# Nanobody recognition of a coffee lipid-transfer protein

The target is a non-specific lipid-transfer protein from *Coffea arabica*.

Target sequence: MAKTTVHCYVWLIVATALIVRPSKAFDCIGAQQELIPCLSYLQAADPTPSIECCSGAQDVANSANSSKDDLQSACQCLKSAAQTYPDINYDNAKQLPALCNVNLNITIDPNIDCTKL

Starting nanobody, numbered sequentially along the chain: QVQLQESGGGLVQAGGSLRLSCAASGRIDSNTIFGWFRQAPGKEREFVATINWSDGKTYYTDSVKGRFTISRDNAKNTVYLQMNSLKPDDTAVYYCAAYVIRKTYSGTSRGLDYWGQGTQVTVSS

A model of the two together, with the target as the first chain:
């Protein structure tokens, strides 16, 4: 009696379904909405960012880090947004990613050149 | 430009419900985010919820998720906060706020940060 050992040849029809997703522009309005819990820290009313602020910062960082174009768009978004609020403490803004343990290669700085990211 | 007036606060027993209203007068730009904040005595002001005026997208602080619902009625220029299953820890002055979000990066407009006068919510045990 011959034992047939079936080697599973991987007949993977690798359907390389190129999932061509439409390019998402960075959602500047949504990002600003998510970062509203950060305003008390950014305006130096609170000494540290809240849990809700850090959660929003992580979501924004995930979106910004999706591509170089998104990072540059996020940079321009946050730079412009900071200019619309009174009393932004830019030292607090600079420290926010580290305090929230968020990996983001931009800072809110009125002199940042977003094209060199 | 935008004036905000809160109403609907009051005294309620724990487990009860209240609905706060924030009536906006003046011009409301489509890029406006409305929010509710609260401040208990001796505590820092706390974020509660936001709603995008245009598309209705919402965010909540974790302590109110599942209990509070922010909503808007564009025809009445009003934002609501439905507060269910109230706890004594929800006792605070509740403030409505409006933030005008810019789509452009030009920086030509002043950021606008409007606050109501607040409405007291007291939850007794």
């Amino acid at each position: 009696m011959a034992k047939t050992t079936v080697h599973c040849y991987v007949w993977l029809i690798v359907a390389t379904a190129l999932i061509v997703r439409p390019s998402k522009a960075f959602d500047c309005i949504g990002a600003q909405q998510e970062l509203i819990p950060c305003l008390s820290y950014l305006q130096a009313a609170d000494p540290t960012p809240s849990i809700e602020c850090c959660s929003g910062a992580q979501d924004v960082a995930n979106s910004a880090n999706s591509s170089k174009d998104d990072l540059q768009s996020a940079c321009q978004c946050l730079k412009s947004a900071a200019q619309t609020y009174p009393d932004i403490n830019y030292d607090n803004a600079k420290q926010l990613p580290a305090l929230c343990n968020v990996n983001l290669n931009i800072t809110i700085d009125p002199n940042i050149d977003c094209t060199k990211l | 430009q935008v004036q905000l007036q809160e109403s609907g606060g009051g005294l309620v027993q724990a487990g009860g419900s209240l609905r706060l209203s924030c009536a906006a007068s003046g011009r409301i730009d489509s890029n406006t985010i409305f929010g509710w904040f609260r401040q208990a005595p001796g505590k820092e002001r706390e974020f509660v919820a936001t709603i995008n005026w245009s598309d209705g997208k919402t965010y909540y602080t974790d302590s109110v998720k599942g209990r509070f619902t922010i909503s808007r009625d564009n025809a009445k220029n009003t934002v609501y906060l439905q507060m269910n299953s109230l706890k004594p820890d929800d006792t605070a002055v509740y403030y409505c706020a409006a933030y005008v979000i810019r789509k452009t990066y030009s920086g030509t407009s002043r950021g606008l940060d409007y606050w109501g006068q607040g409405t007291q919510v007291t939850v007794s045990s």

All structures and binding effects here are computational predictions, with no experimental measurement behind them.

## 1. D113L

The model suggests that D113L lowers affinity for the target. Asp113, in the binder's CDR3, has no stable target contact, and the leucine mutant cannot be placed with confidence. The contacts offer no explanation.

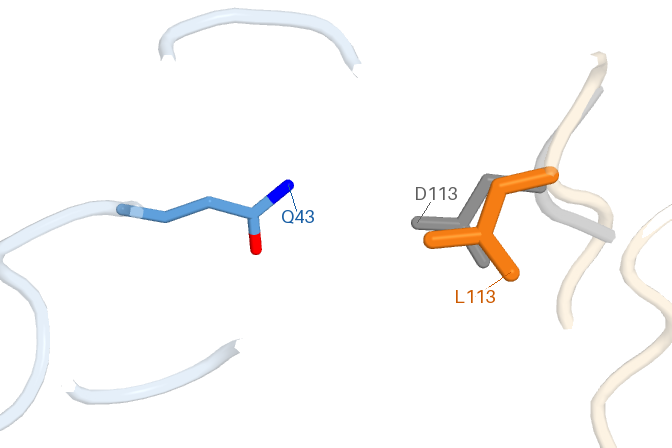
D113L near target Gln43, with the old side chain gray, the new one orange and target residues blue. In every panel, a dashed line is a polar contact in that particular model; some don't hold up in repeat predictions, and the text doesn't count them.

## 2. N31I, R102Y, L112Q

Once N31I, R102Y and L112Q are introduced, the nanobody is predicted to bind more weakly. In the parent sequence, CDR1 Asn31 only grazes target Ile29, while CDR3 Arg102 and Leu112 brush target Thr84. The mutant has no reliable pose, and these faint contacts single out no cause.

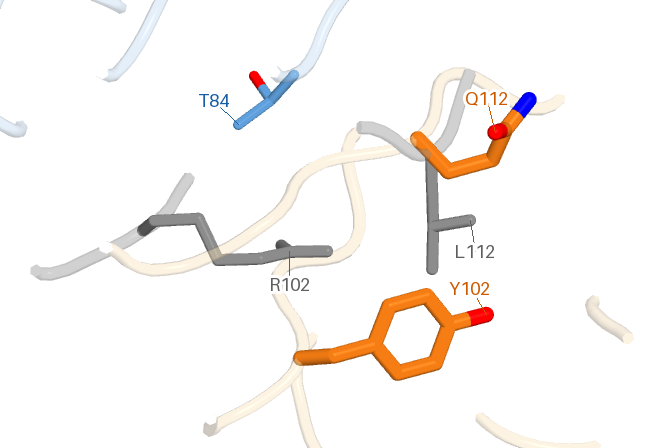
R102Y and L112Q near target Thr84, overlaid on the parent pose.

## 3. N52S, Y59F, R102K, R110K

Together, N52S, Y59F, R102K and R110K impair predicted binding. CDR2 Asn52 and the two CDR3 arginines are peripheral, but CDR2 Tyr59 rests against target Gln33 and Glu34. Its hydroxyl may suit those polar neighbors, although the mutant's uncertain placement leaves this conjectural.

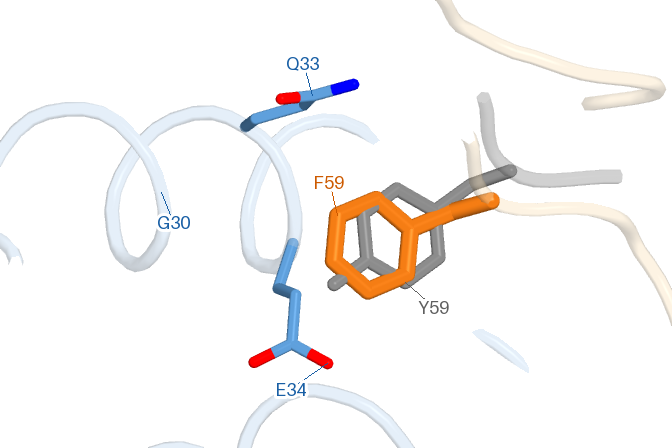
Y59F with target Gly30, Gln33 and Glu34.

## 4. N31I, Y59H, Y99W

The mutant with N31I, Y59H and Y99W is modelled as a worse binder than the parent sequence. CDR3 Tyr99 normally lies on a hydrophobic patch formed by target Ile36, Leu39 and Tyr85. Tryptophan may be too bulky there, but no dependable pose emerges, and the other mutations could equally be responsible.

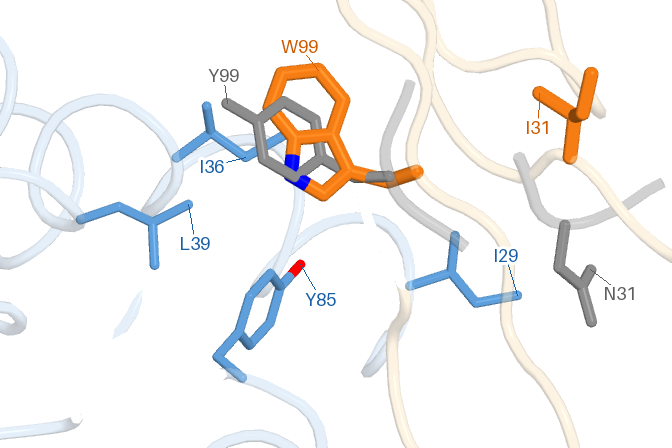
Y99W and N31I overlaid on the parent pose, with target Ile29, Ile36, Leu39 and Tyr85.

## 5. R110K

Introducing R110K alone decreases predicted affinity and leaves the binding mode uncertain. Lysine preserves the charge, and the binder's Arg110 only skims target Thr84, so the contacts do not account for the loss.

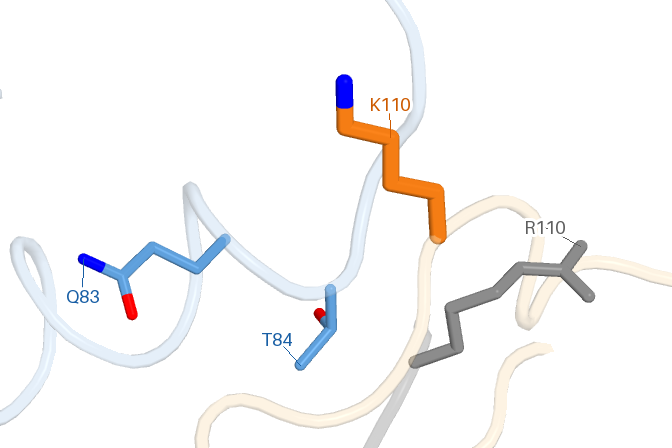
R110K near target Gln83 and Thr84.

## 6. Y105S

Modelling suggests that Y105S reduces affinity. CDR3 Tyr105 leans on target Ser80 and hydrogen-bonds to it through the binder's backbone. Serine could keep that bond, so the lack of a convincing pose may reflect lost side-chain bulk.

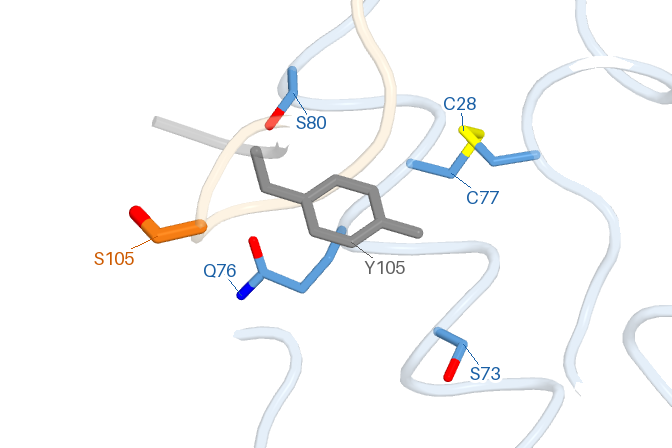
Y105S overlaid on the parent pose, with target Cys28, Ser73, Gln76, Cys77 and Ser80.

## 7. N52D, R102L, G111L

With N52D, R102L and G111L, the nanobody is expected to become a weaker binder. Its Asn52 and Arg102 contribute little contact, whereas CDR3 Gly111 forms a backbone-to-backbone hydrogen bond with target Thr84. Leucine might hinder that close approach, but the mutant has no trustworthy pose to show it.

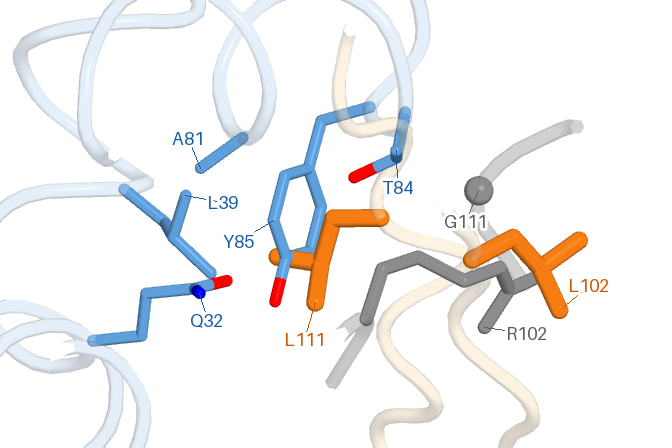
G111L and R102L overlaid on the parent pose, with target Gln32, Leu39, Ala81, Thr84 and Tyr85.

## 8. K103D, T104P, R110K

In combination, K103D, T104P and R110K greatly improve predicted binding. Within CDR3, Thr104 only grazes target Ser80, but proline settles against both Ser80 and Cys28. Asp103 gives up the lysine's contact with target Ile29, and Lys110 has no stable partner.

Proline may stiffen the loop while supplying a compact nonpolar surface. Since R110K alone is unfavorable, the gain probably involves position 103, 104 or both. This mutant becomes the parent sequence.

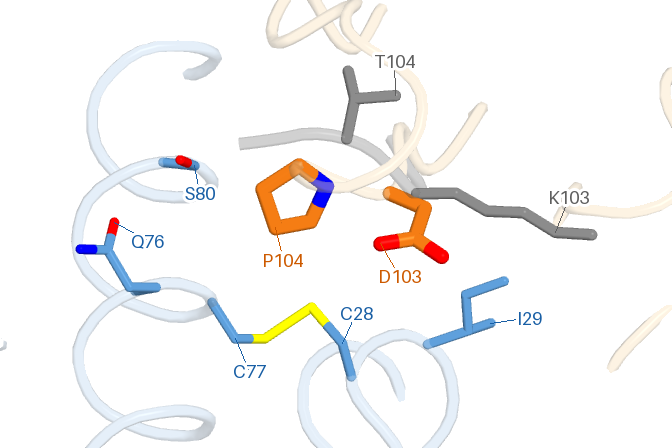
T104P and K103D with target Cys28, Ile29, Gln76, Cys77 and Ser80.

## 9. L112H

The L112H mutant is computed to bind better than the parent sequence and replaces it. CDR3 Leu112 now has no lasting contact, whereas histidine lightly touches target Thr84, and the binder's Asn31 closes onto target Ile29. A more polar residue may suit the interface rim, though these small changes explain the gain only partly.

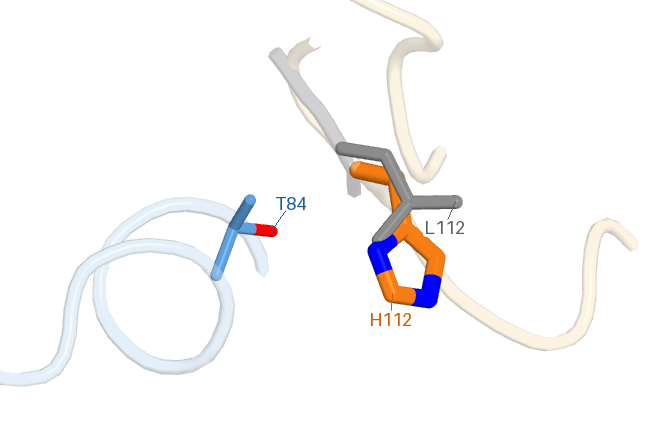
L112H beside target Thr84.

## 10. I33L, I51F, G111N

Introducing I33L, I51F and G111N leaves predicted affinity about the same. In CDR1, Leu33 keeps isoleucine's contacts with target Gln33 and Ile36 and adds Ile29 and Gln32, while binder positions 51 and 111 remain marginal. However, the pose shifts and CDR2 Thr50 loses its hydrogen bond to target Gln33. Gains and losses plausibly cancel, and the parent sequence stays.

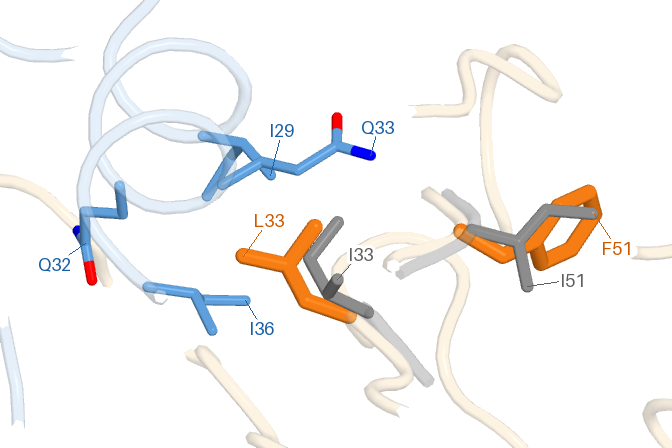
I33L and I51F with target Ile29, Gln32, Gln33 and Ile36.

## 11. T50I, Y59N, D103E

The model suggests that T50I, Y59N and D103E leave affinity far lower, with no credible pose. Isoleucine lacks the hydroxyl that lets the binder's Thr50 hydrogen-bond to target Gln33, and asparagine lacks the ring that Tyr59 lays over target Gln33 and Glu34. Glutamate lengthens Asp103, which by now rests on target Cys28. Any of these could contribute.

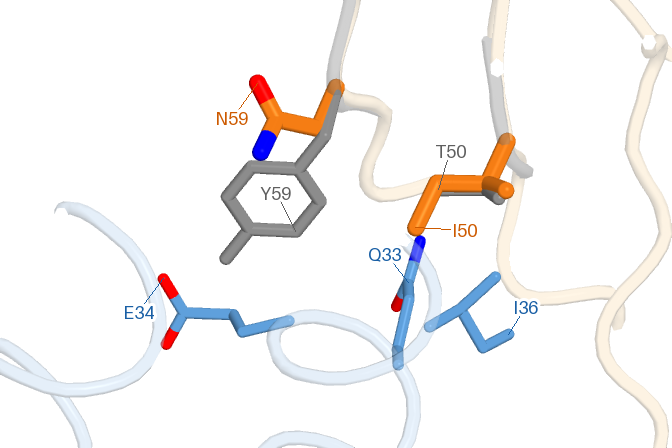
T50I and Y59N overlaid on the parent pose, with target Gln33, Glu34 and Ile36.

## 12. I101H

Once I101H is introduced, predicted binding becomes much weaker. CDR3 Ile101 fits against Ile29 and Gln32 on a target helix, and the histidine mutant cannot be positioned reliably. This single mutation suggests that the site prefers an aliphatic side chain to a polar one.

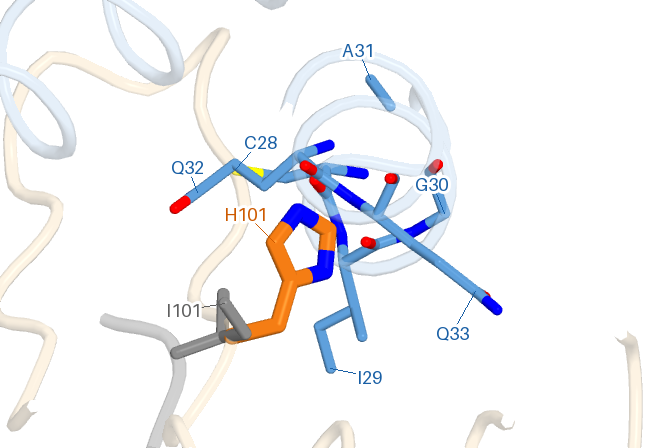
I101H overlaid on the parent pose, with target Cys28 through Gln33.

## 13. S54G, D55N, Y99F, D113L

Combined, S54G, D55N, Y99F and D113L improve predicted binding, giving a new parent sequence. CDR2 positions 54 and 55 make no stable contact before or after. Phe99 keeps target Ile36 and Leu39 and regains Tyr85, against which Leu113 also packs, where aspartate only brushed it. Elsewhere, the binder's Arg102 gains a backbone hydrogen bond to target Ser80, and its Glu44 no longer sits near the like-charged target Asp46.

Better nonpolar coverage of Tyr85 is a plausible cause, though no mutation is isolated. D113L is unfavorable alone in the starting sequence, so context appears to matter.

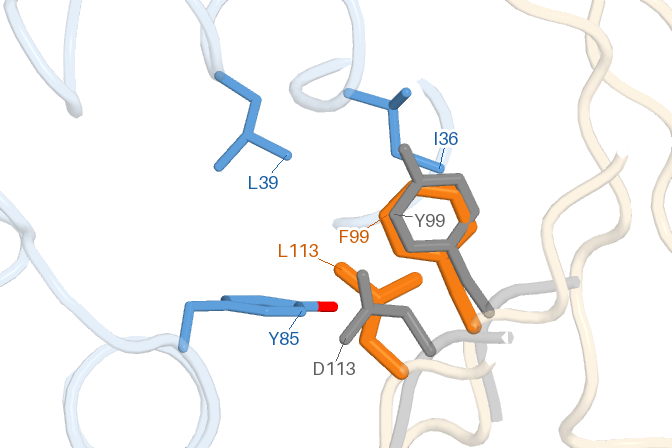
Y99F and D113L with target Ile36, Leu39 and Tyr85.

## 14. Y105L

The Y105L mutant is predicted to bind about as well as the parent sequence, which is retained. The binder's Tyr105 now spans target Lys24, Ser73 and Gln76, and leucine keeps only Ser73. The ring thus seems dispensable here, although the earlier serine mutant hints that some bulk helps.

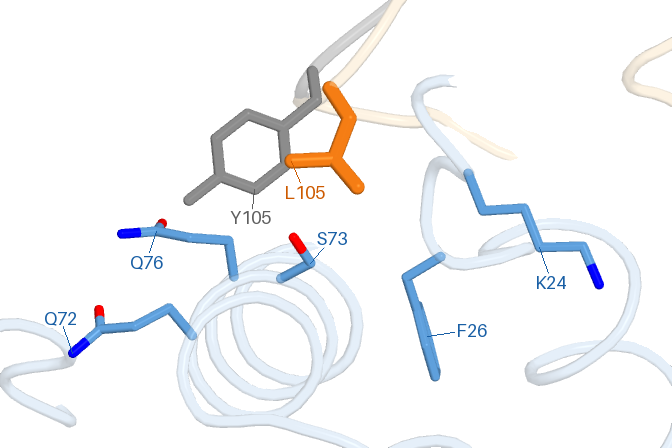
Y105L with target Lys24, Phe26, Gln72, Ser73 and Gln76.

## 15. I33L, F99L, I101E

Introducing I33L, F99L and I101E sharply decreases predicted affinity and shifts the pose. The binder's Leu33 retains only target Gln33, and Leu99 abandons the hydrophobic patch for target Gln32. Glu101 still touches target Ile29 and hydrogen-bonds to Gln32, but that bond probably cannot repay the lost nonpolar packing and the cost of partly burying a charge.

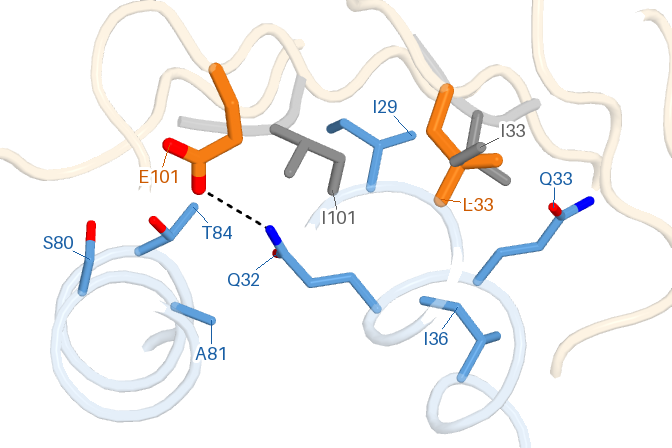
I101E and I33L with target Ile29, Gln32, Gln33, Ile36, Ser80, Ala81 and Thr84.

## 16. D103N

According to the model, D103N leaves affinity roughly where it was, and the parent sequence stands. Asn103 leaves target Cys28 and only grazes Ser80, while the binder's Pro104 trades target Gln76 and Cys77 for Cys28 and Ile29. The loop seems to resettle without needing a negative charge here.

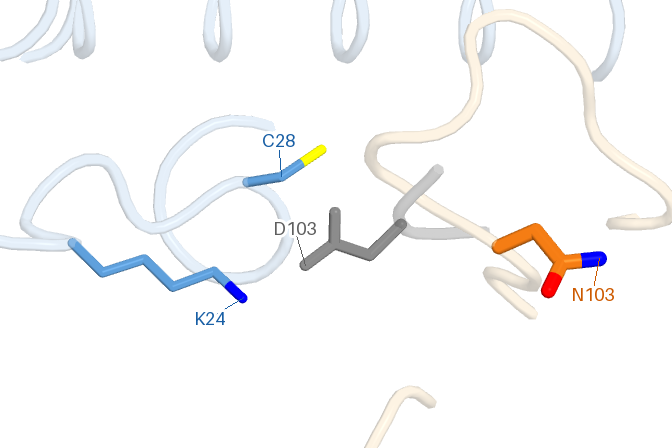
D103N near target Lys24 and Cys28.

## 17. I33Y, F99I, D103Y, G111T

With I33Y, F99I, D103Y and G111T, the nanobody is predicted to become a far weaker binder. Its Tyr33 hydrogen-bonds to target Tyr85, and its Thr111 to target Gln32, Ser80 and Thr84. Yet Ile99 loses target Ile36 and Leu39, Tyr103 scarcely reaches target Cys28, and the shifted pose breaks the bonds from framework Thr61 and Asp62 to target Glu52. Again, new hydrogen bonds apparently fail to replace hydrophobic packing.

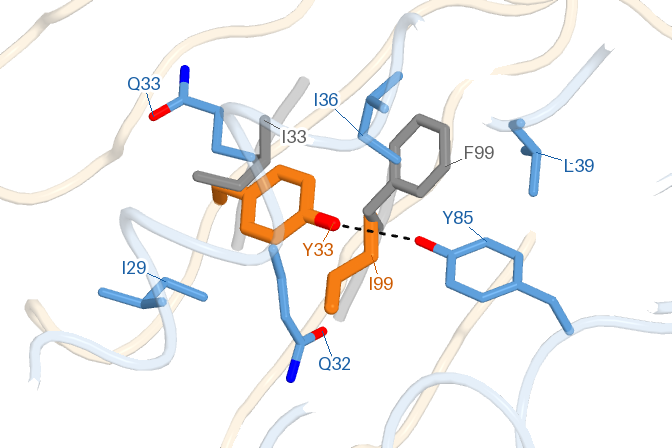
I33Y and F99I with target Ile29, Gln32, Gln33, Ile36, Leu39 and Tyr85.

## What the predictions favor

Mutant 13 is the best design overall, with a confidently modelled interface and much stronger predicted binding than the start. It carries S54G, D55N, Y99F, K103D, T104P, R110K, L112H and D113L.

Final sequence: QVQLQESGGGLVQAGGSLRLSCAASGRIDSNTIFGWFRQAPGKEREFVATINWGNGKTYYTDSVKGRFTISRDNAKNTVYLQMNSLKPDDTAVYYCAAFVIRDPYSGTSKGHLYWGQGTQVTVSS

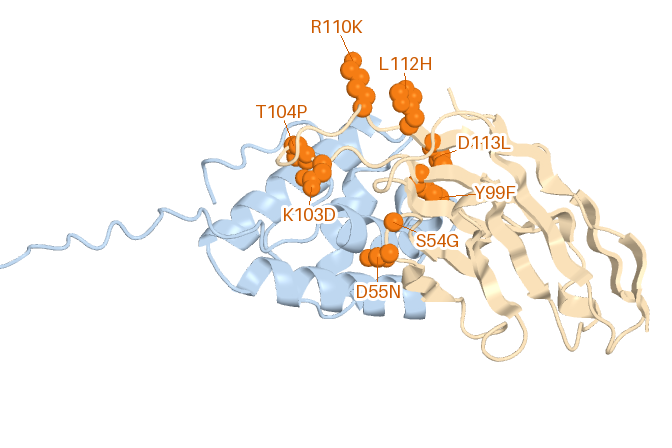
The final complex, with the target pale blue, the binder pale orange and side chains that differ from the start as orange spheres.

The predictions favor nonpolar coverage of target Ile29, Ile36, Leu39 and Tyr85. The binder supplies this with aliphatic residues at 33 and 101, phenylalanine at 99 and, alongside that phenylalanine, leucine at 113. Proline at 104 suits the helix bearing target Gln76, Cys77 and Ser80. Position 105 accepts tyrosine or leucine, 103 accepts aspartate or asparagine, and 112 prefers histidine to leucine.

Around this core, the best models keep the binder's Thr50 hydroxyl on target Gln33, its Tyr59 ring over target Gln33 and Glu34, and its Thr61 and Asp62 hydrogen-bonded to target Glu52.

The predictions argue against polar residues at 101 and serine at 105. Less certainly, since these changes occur only in combinations, they discourage replacing Thr50 or Tyr59, putting tryptophan or an aliphatic residue at 99, and trading hydrophobic packing for extra hydrogen bonds.